Interviewer: The target is the DUF1883 domain-containing protein from Citrobacter, and the binder is a nanobody. Both are numbered sequentially along the chain shown.
Target sequence: MSHIHSREHMDDGNVVTVQCSHQINVLLMDDSNYSSYKRGGRCTYYGGFYERFPANIAVPHSGFWNVVLALPAGHRANIRYSINVI
Starting nanobody: QVQLVESGGGLVQAGGSLRLSCAASGFSISKGRVYWYRQAPGKEREWVAAIGPSPGGTRYADSVKGRFTISRDNAKNTVYLQMNSLKPEDTAVYYCNVSRRITPHGFTMYWGQGTQVTVSA

Predicted complex (target, then binder):
Amino acid sequence: MSHIHSREHMDDGNVVTVQCSHQINVLLMDDSNYSSYKRGGRCTYYGGFYERFPANIAVPHSGFWNVVLALPAGHRANIRYSINVI
Amino acid sequence: QVQLVESGGGLVQAGGSLRLSCAASGFSISKGRVYWYRQAPGKEREWVAAIGPSPGGTRYADSVKGRFTISRDNAKNTVYLQMNSLKPEDTAVYYCNVSRRITPHGFTMYWGQGTQVTVSA
Repeated sequence: MSHIHSREHMDDGNVVTVQCSHQINVLLMDDSNYSSYKRGGRCTYYGGFYERFPANIAVPHSGFWNVVLALPAGHRANIRYSINVI
Repeated sequence: QVQLVESGGGLVQAGGSLRLSCAASGFSISKGRVYWYRQAPGKEREWVAAIGPSPGGTRYADSVKGRFTISRDNAKNTVYLQMNSLKPEDTAVYYCNVSRRITPHGFTMYWGQGTQVTVSA
């Protein structure tokens, strides 16, 4: 799966804030679902497709979370982004 | 319960056209965001076209814009990808991907098994 990835521990009540130069899928998933995502399998996630930024995704519960920006064909070099947890 | 079945792949000469279909069962295609992805040999899977929930807008990767058109037929519960002016670099397995809401805040994405597109020079 062509994507940008960041993994970190987050607490209940935190918000993932993403800025991006392109409309894109912004996904938040636990480790097991992220493993399935990488294999091209069924997975459960929070977030979705964002046309406007910042994209804000509430953290569902405390734990390690994976933020994924799913890349369109041929765009990695042209995408500017930031991922923050607040 | 949710199933996605792609069809319409095949061998075509460069400059030719193909139309892919993704027939869905177990949910209404009109309510989901649907992607076509492709995976070329030795490459990672990447999205090429997207269509939002009805009446939803379309989006394309720059590499296919102007050549590919995504569309939806809600009565047939099917999404299409019309591929024109095909190039050898379009050779890939093409996958349908859809997301279904499962909780107020959570989604599950589903994949089809894929259909092979081979574009010969």

Designer: Every structure and every effect on binding discussed here is computed from models, not measured in a laboratory.

Interviewer: Take G106L first. What does the original residue do?

Designer: G106 sits in the nanobody's CDR3 and, having no side chain, only grazes the target's Y45 and Y46. The mutant ranks better than the starting design and becomes the reference. L106 now rests against the target's T44 and Y46. A likely reason is that leucine supplies greasy surface where glycine offered almost none.

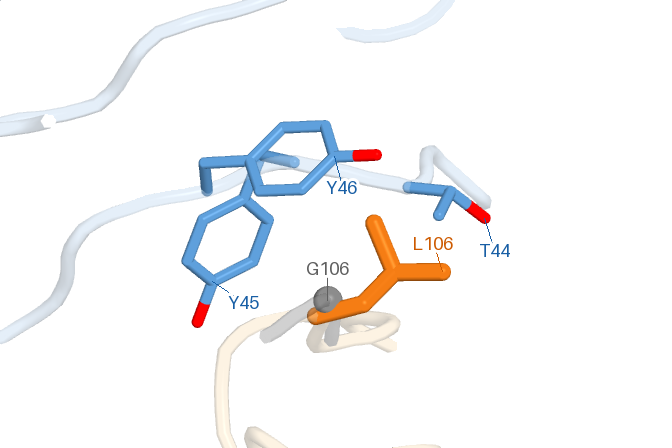
Close-up of G106L in the nanobody, old side chain gray and new one orange, with the target's T44, Y45 and Y46 in blue. Dashes in these pictures mark polar contacts in a single prediction; some don't hold up in repeat predictions, and the text doesn't count them.

Interviewer: Now R33G, in CDR1.

Designer: In the reference, R33 lies against the target's F49. Removing its side chain leaves the predicted rank essentially unchanged, so the reference stays. G33 has no steady contact with the target. Presumably the arginine was contributing little, which is plausible for a charged side chain against an aromatic ring.

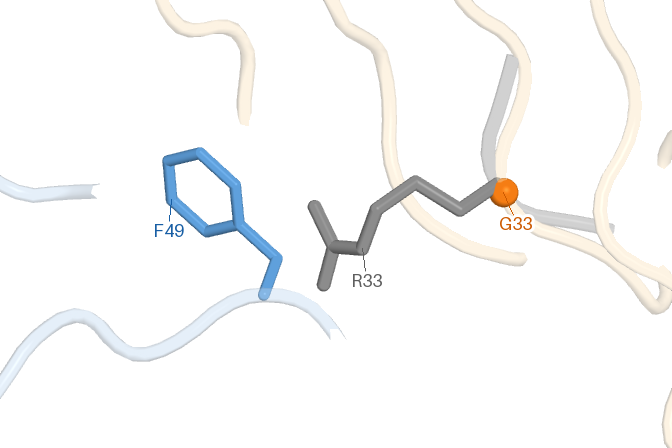
Close-up of R33G in the nanobody, with the target's F49.

Interviewer: What about T108E, in CDR3?

Designer: T108 touches the target's R42 and hydrogen-bonds to its T44. This mutant comes out level with the reference and isn't carried forward. E108 still lies against R42 and T44, but the hydrogen bond is gone. Glutamate's negative charge near the positive R42 may offset that loss.

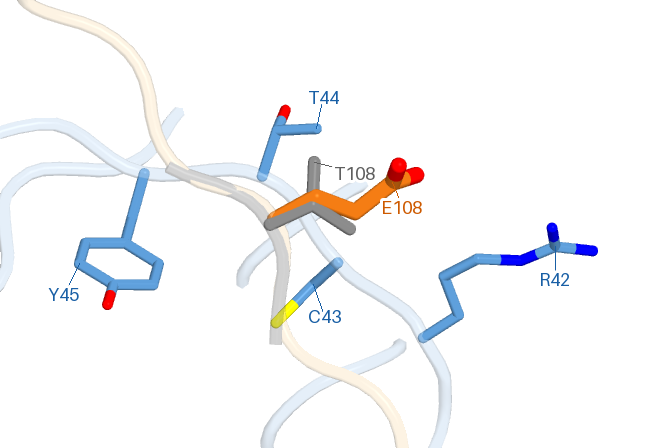
Close-up of T108E in the nanobody, with the target's R42, C43, T44 and Y45.

Interviewer: The next mutant pairs two CDR3 substitutions, S99R and Y110F.

Designer: S99 hydrogen-bonds to the target's Y45, while Y110 sits against its R42. Together, the substitutions are predicted to diminish binding severely, and the reference is kept. R99 makes only fleeting contact with N25 and Y45, although F110 still covers R42. The whole nanobody also shifts in the model, and its Y35 loses its hydrogen bond to the target's N25. The bulky, charged arginine may fit poorly where a small serine sat, but the pair doesn't show which substitution is to blame.

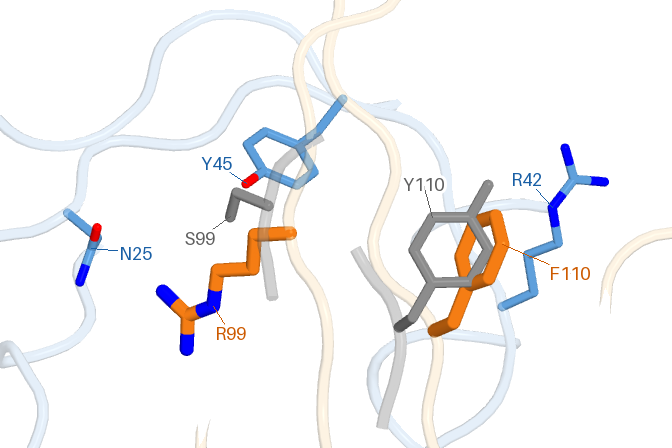
Close-up of S99R and Y110F in the nanobody, with the target's N25, R42 and Y45.

Interviewer: Position 33 comes up again, this time as R33Y together with G57T in CDR2.

Designer: R33 touches the target's F49, and G57 has no steady contact. This mutant ranks better, so both substitutions enter the reference. Y33 also lies against F49, and T57 just reaches E51. The nanobody's D62 loses its hydrogen bonds to the target's H75, evidently at no net cost. An aromatic ring probably suits F49 better than arginine does, but the gain can't be divided between the two substitutions.

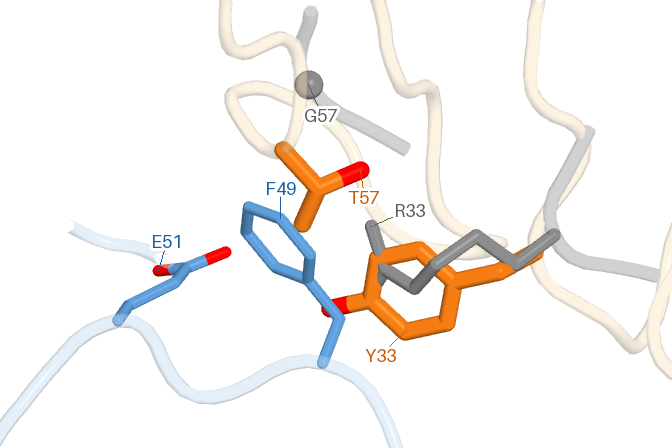
Close-up of R33Y and G57T in the nanobody, with the target's F49 and E51.

Interviewer: And V34M, right beside it in CDR1?

Designer: V34 has no steady contact with the target. The substitution makes no real difference to the predicted rank, and the reference stands. M34 doesn't reach the target either, though the nanobody's W47 gains a backbone hydrogen bond with L71. Exchanging one hydrophobic side chain for another away from the target would be expected to matter little.

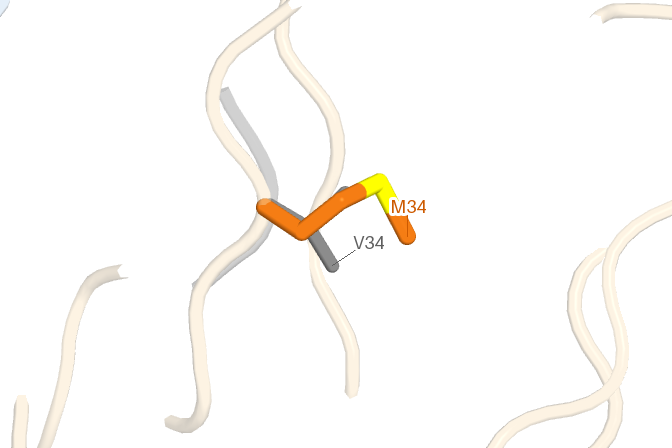
Close-up of V34M in the nanobody, with no target residue near enough to be drawn.

Interviewer: Consider F107Y, in CDR3.

Designer: F107 lies against the target's Y45 and pairs with it through a backbone hydrogen bond. The mutant ranks worse, so phenylalanine stays. Y107 keeps both of those contacts, while the neighboring H105 loses its touch on the target's Y46. Perhaps the added hydroxyl is unwelcome at a spot that favors a purely hydrophobic ring.

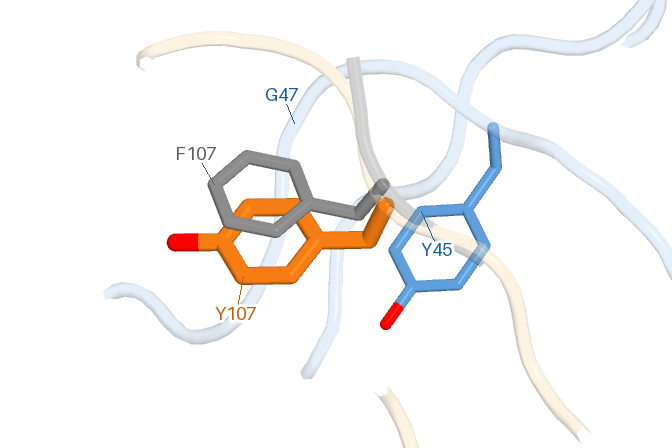
Close-up of F107Y in the nanobody, with the target's Y45 and G47.

Interviewer: S28T is a small change in CDR1. How does it fare?

Designer: S28 makes no steady contact with the target. Its replacement performs about as well as the reference, which is retained. T28 doesn't contact the target either, and the two side chains are similar in size and polarity, so a flat result is unsurprising.

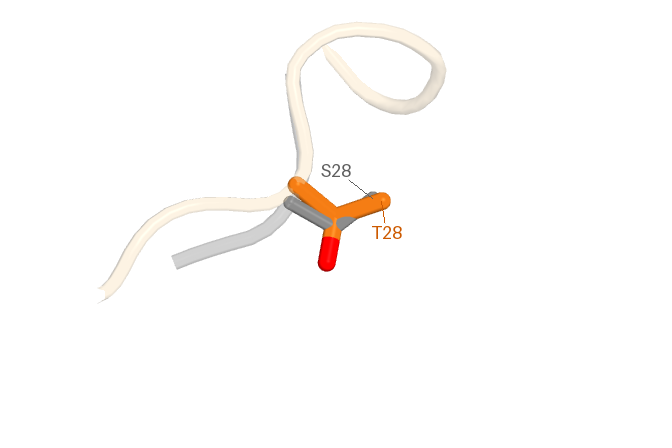
Close-up of S28T in the nanobody, with no target residue near enough to be drawn.

Interviewer: Does F107Y behave differently when G52R, in CDR2, comes with it?

Designer: G52 has no steady contact, and F107 holds Y45 as before. The double mutant is predicted to diminish binding and is set aside. R52 only brushes the target's E51, despite their opposite charges. Y107 keeps its contacts with Y45, and H105 again loses Y46. Since F107Y alone also ranks worse, the arginine evidently doesn't rescue it.

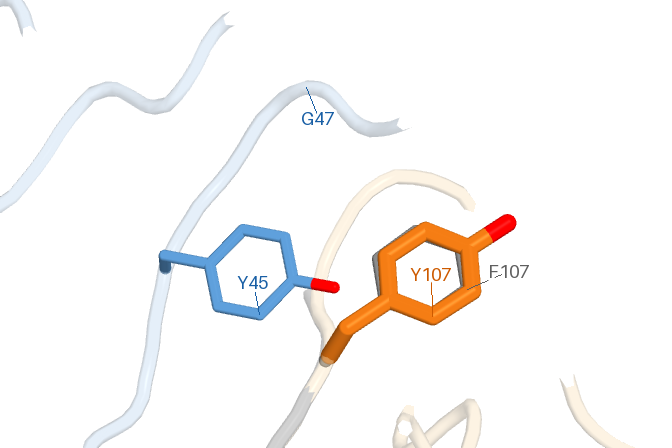
Close-up of F107Y in the nanobody mutant that also carries G52R, with the target's Y45 and G47.

Interviewer: Then there is F107Y with G32H, in CDR1.

Designer: G32 doesn't steadily touch the target, and F107 is still placed on Y45. This pair ranks far worse, leaving the reference as it was. H32 makes no steady contact, and Y107 holds Y45 in the same way as F107. The drop is larger than for F107Y alone, which suggests that histidine adds harm of its own, but the contacts don't show how.

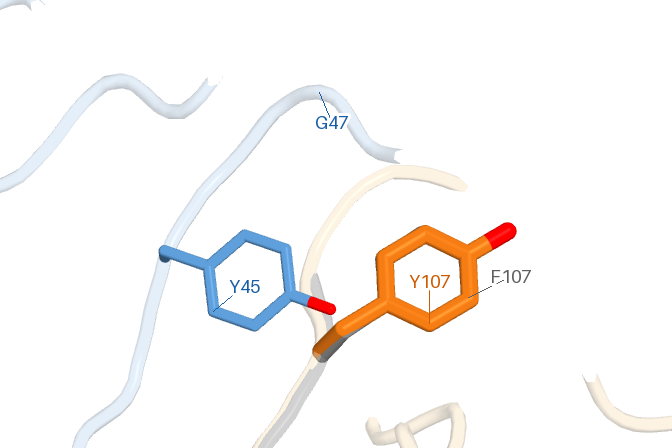
Close-up of F107Y in the nanobody mutant that also carries G32H, with the target's Y45 and G47.

Interviewer: What happens with A50N, in CDR2, plus L106P?

Designer: A50 rests on the target's F49, and L106 covers T44, Y45 and Y46. Predicted binding falls a long way, and neither substitution is kept. N50 loses F49, whereas P106 still meets all three of its residues. The modelled pose moves as well: the nanobody's Y33 leaves F49, and Y35 loses N25. Polar asparagine seems a poor partner for F49, and proline's rigidity could disturb the loop, but the two effects are not separated.

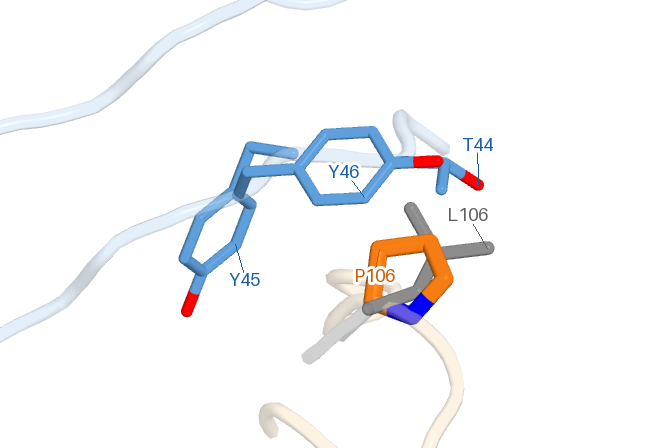
Close-up of L106P in the nanobody mutant that also carries A50N, with the target's T44, Y45 and Y46.

Interviewer: I29V, back in CDR1?

Designer: I29 has no steady contact with the target. The mutant is on a par with the reference, so nothing changes. V29 stays clear of the target too, while W47 gains a backbone hydrogen bond with L71. Valine is only slightly smaller than isoleucine and just as hydrophobic, which fits the result.

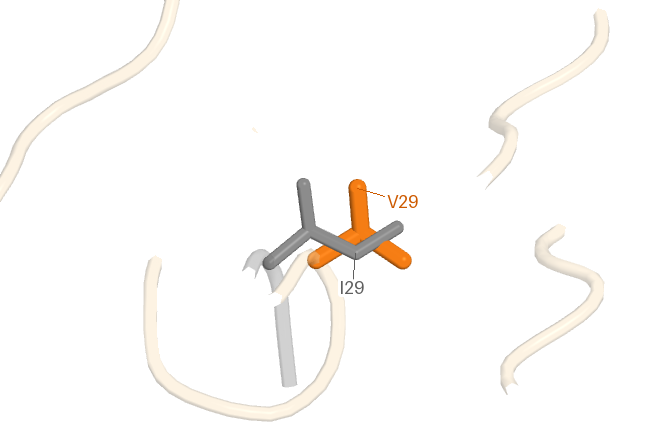
Close-up of I29V in the nanobody, with no target residue near enough to be drawn.

Interviewer: Next are R59Q, in CDR2, and S99Y, in CDR3.

Designer: R59 forms a salt bridge with the target's E51, hydrogen-bonds to Q23 and lies against F49. S99 hydrogen-bonds to Y45. The double mutant ranks far worse, and the reference holds. The model can't place it reliably on the target, so its new contacts can't be read. Glutamine has no charge with which to keep the salt bridge, a probable part of the loss, but S99Y may contribute too.

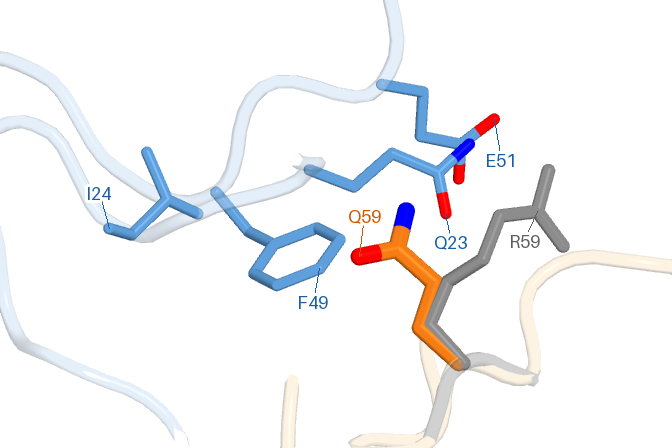
Close-up of R59Q in the nanobody, with the mutant laid onto the earlier design's pose and the target's Q23, I24, F49 and E51 shown.

Interviewer: A50 returns as A50G, alongside Y110V.

Designer: A50 touches the target's F49, and Y110 touches R42. The combination is predicted to weaken binding, so it goes no further. G50 no longer reaches F49, although V110 stays on R42. Elsewhere, the nanobody's Y33 loses F49 and R59 loses Q23. Less side chain near F49 may be part of the reason, but the pair leaves the blame unassigned.

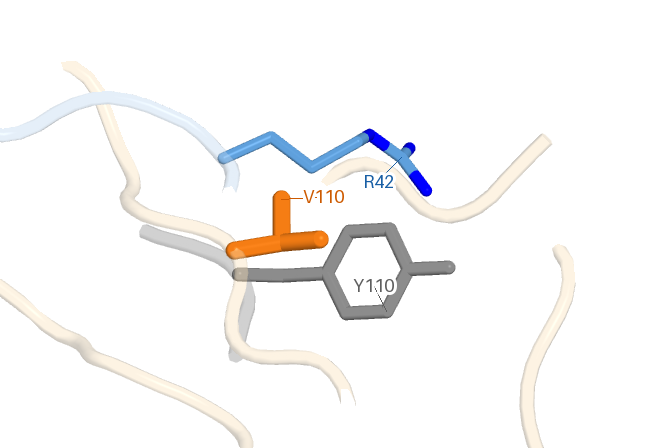
Close-up of Y110V in the nanobody mutant that also carries A50G, with the target's R42.

Interviewer: And Y110D by itself?

Designer: Y110 lies against the target's R42. Here the predicted rank barely moves, and the reference remains in place. D110 forms a salt bridge with R42, but T108 gives up its contacts with R42 and T44 for a hydrogen bond to the backbone of C43. The nanobody's R100 also ends up near R42, like charge facing like. The gains and losses may simply cancel.

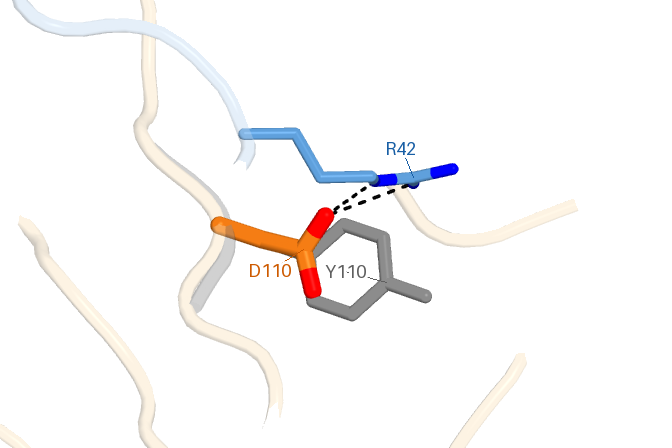
Close-up of Y110D in the nanobody, with the target's R42.

Interviewer: What does T108S do?

Designer: T108 touches R42 and hydrogen-bonds to T44. The substitution is neutral by prediction, and threonine stays. S108 hydrogen-bonds to the backbone of the target's C43 instead. Both side chains carry a hydroxyl, so one polar contact may stand in for the other.

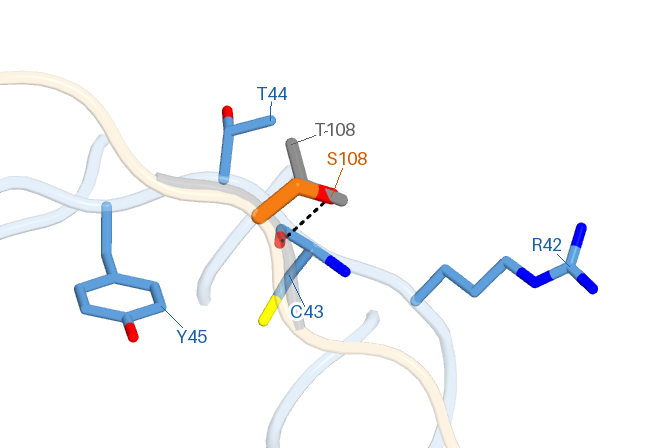
Close-up of T108S in the nanobody, with the target's R42, C43, T44 and Y45.

Interviewer: How does L106E compare?

Designer: L106 covers the target's T44, Y45 and Y46. Glutamate here is predicted to diminish binding drastically, so leucine is retained. E106 still touches T44 and Y46 and even hydrogen-bonds to Y46. That bond apparently doesn't repay the cost of putting a charge where a hydrophobic side chain fits well.

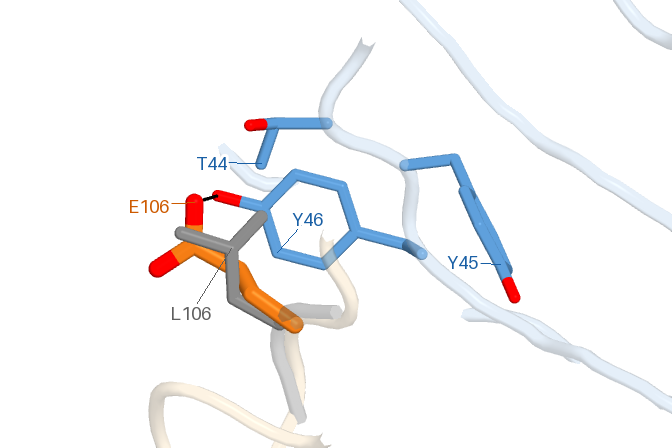
Close-up of L106E in the nanobody, with the target's T44, Y45 and Y46.

Interviewer: Which design stands at the end?

Designer: The one carrying G106L, R33Y and G57T, which ranks better than the starting nanobody.
Final nanobody: QVQLVESGGGLVQAGGSLRLSCAASGFSISKGYVYWYRQAPGKEREWVAAIGPSPGTTRYADSVKGRFTISRDNAKNTVYLQMNSLKPEDTAVYYCNVSRRITPHLFTMYWGQGTQVTVSA

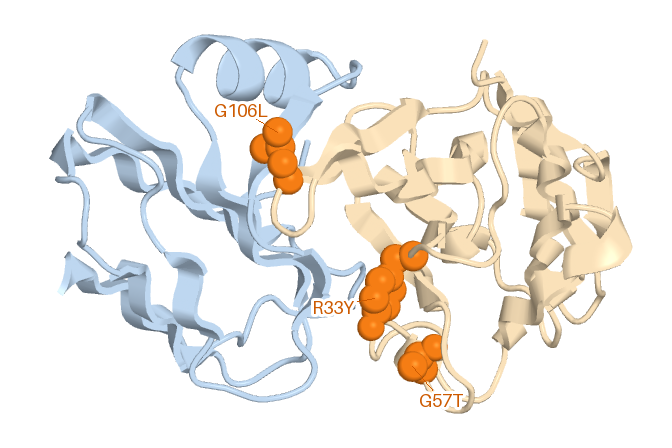
The whole final complex, with the target in pale blue, the nanobody in pale orange and the side chains that differ from the start as orange spheres.

Interviewer: So what does this target want from a binder?

Designer: The predictions favor a hydrophobic CDR3 along the target's T44, Y45 and Y46. Position 106 gives the clearest lesson: leucine improves on glycine, while glutamate is very costly. Proline also fares badly there, though only alongside A50N. At 107, phenylalanine is favored over tyrosine.

Around the target's F49, an aromatic residue at 33 looks promising, with the caveat that R33Y arrived with G57T. Keeping the small alanine at 50 is prudent, as both mutants that replace it do worse, each with a second substitution. R59 is worth keeping for its salt bridge with E51, and S99 for its hydrogen bond to Y45, but neither was tested alone.

Near the target's R42, the predictions are more tolerant. Position 108 accepts threonine, serine or glutamate, and 110 accepts tyrosine or aspartate. Phenylalanine and valine at 110 appear only in losing pairs, so they remain unresolved.

The nanobody's framework also carries much of the modelled interface: E44 and R45 hold the target's M1 and S2, and W47 holds A70, P72 and A73. No substitution tests them, so the cautious choice is to leave them alone. The main things to avoid are a charge at 106, extra polarity at 107, and the assumption that a preserved contact means preserved binding.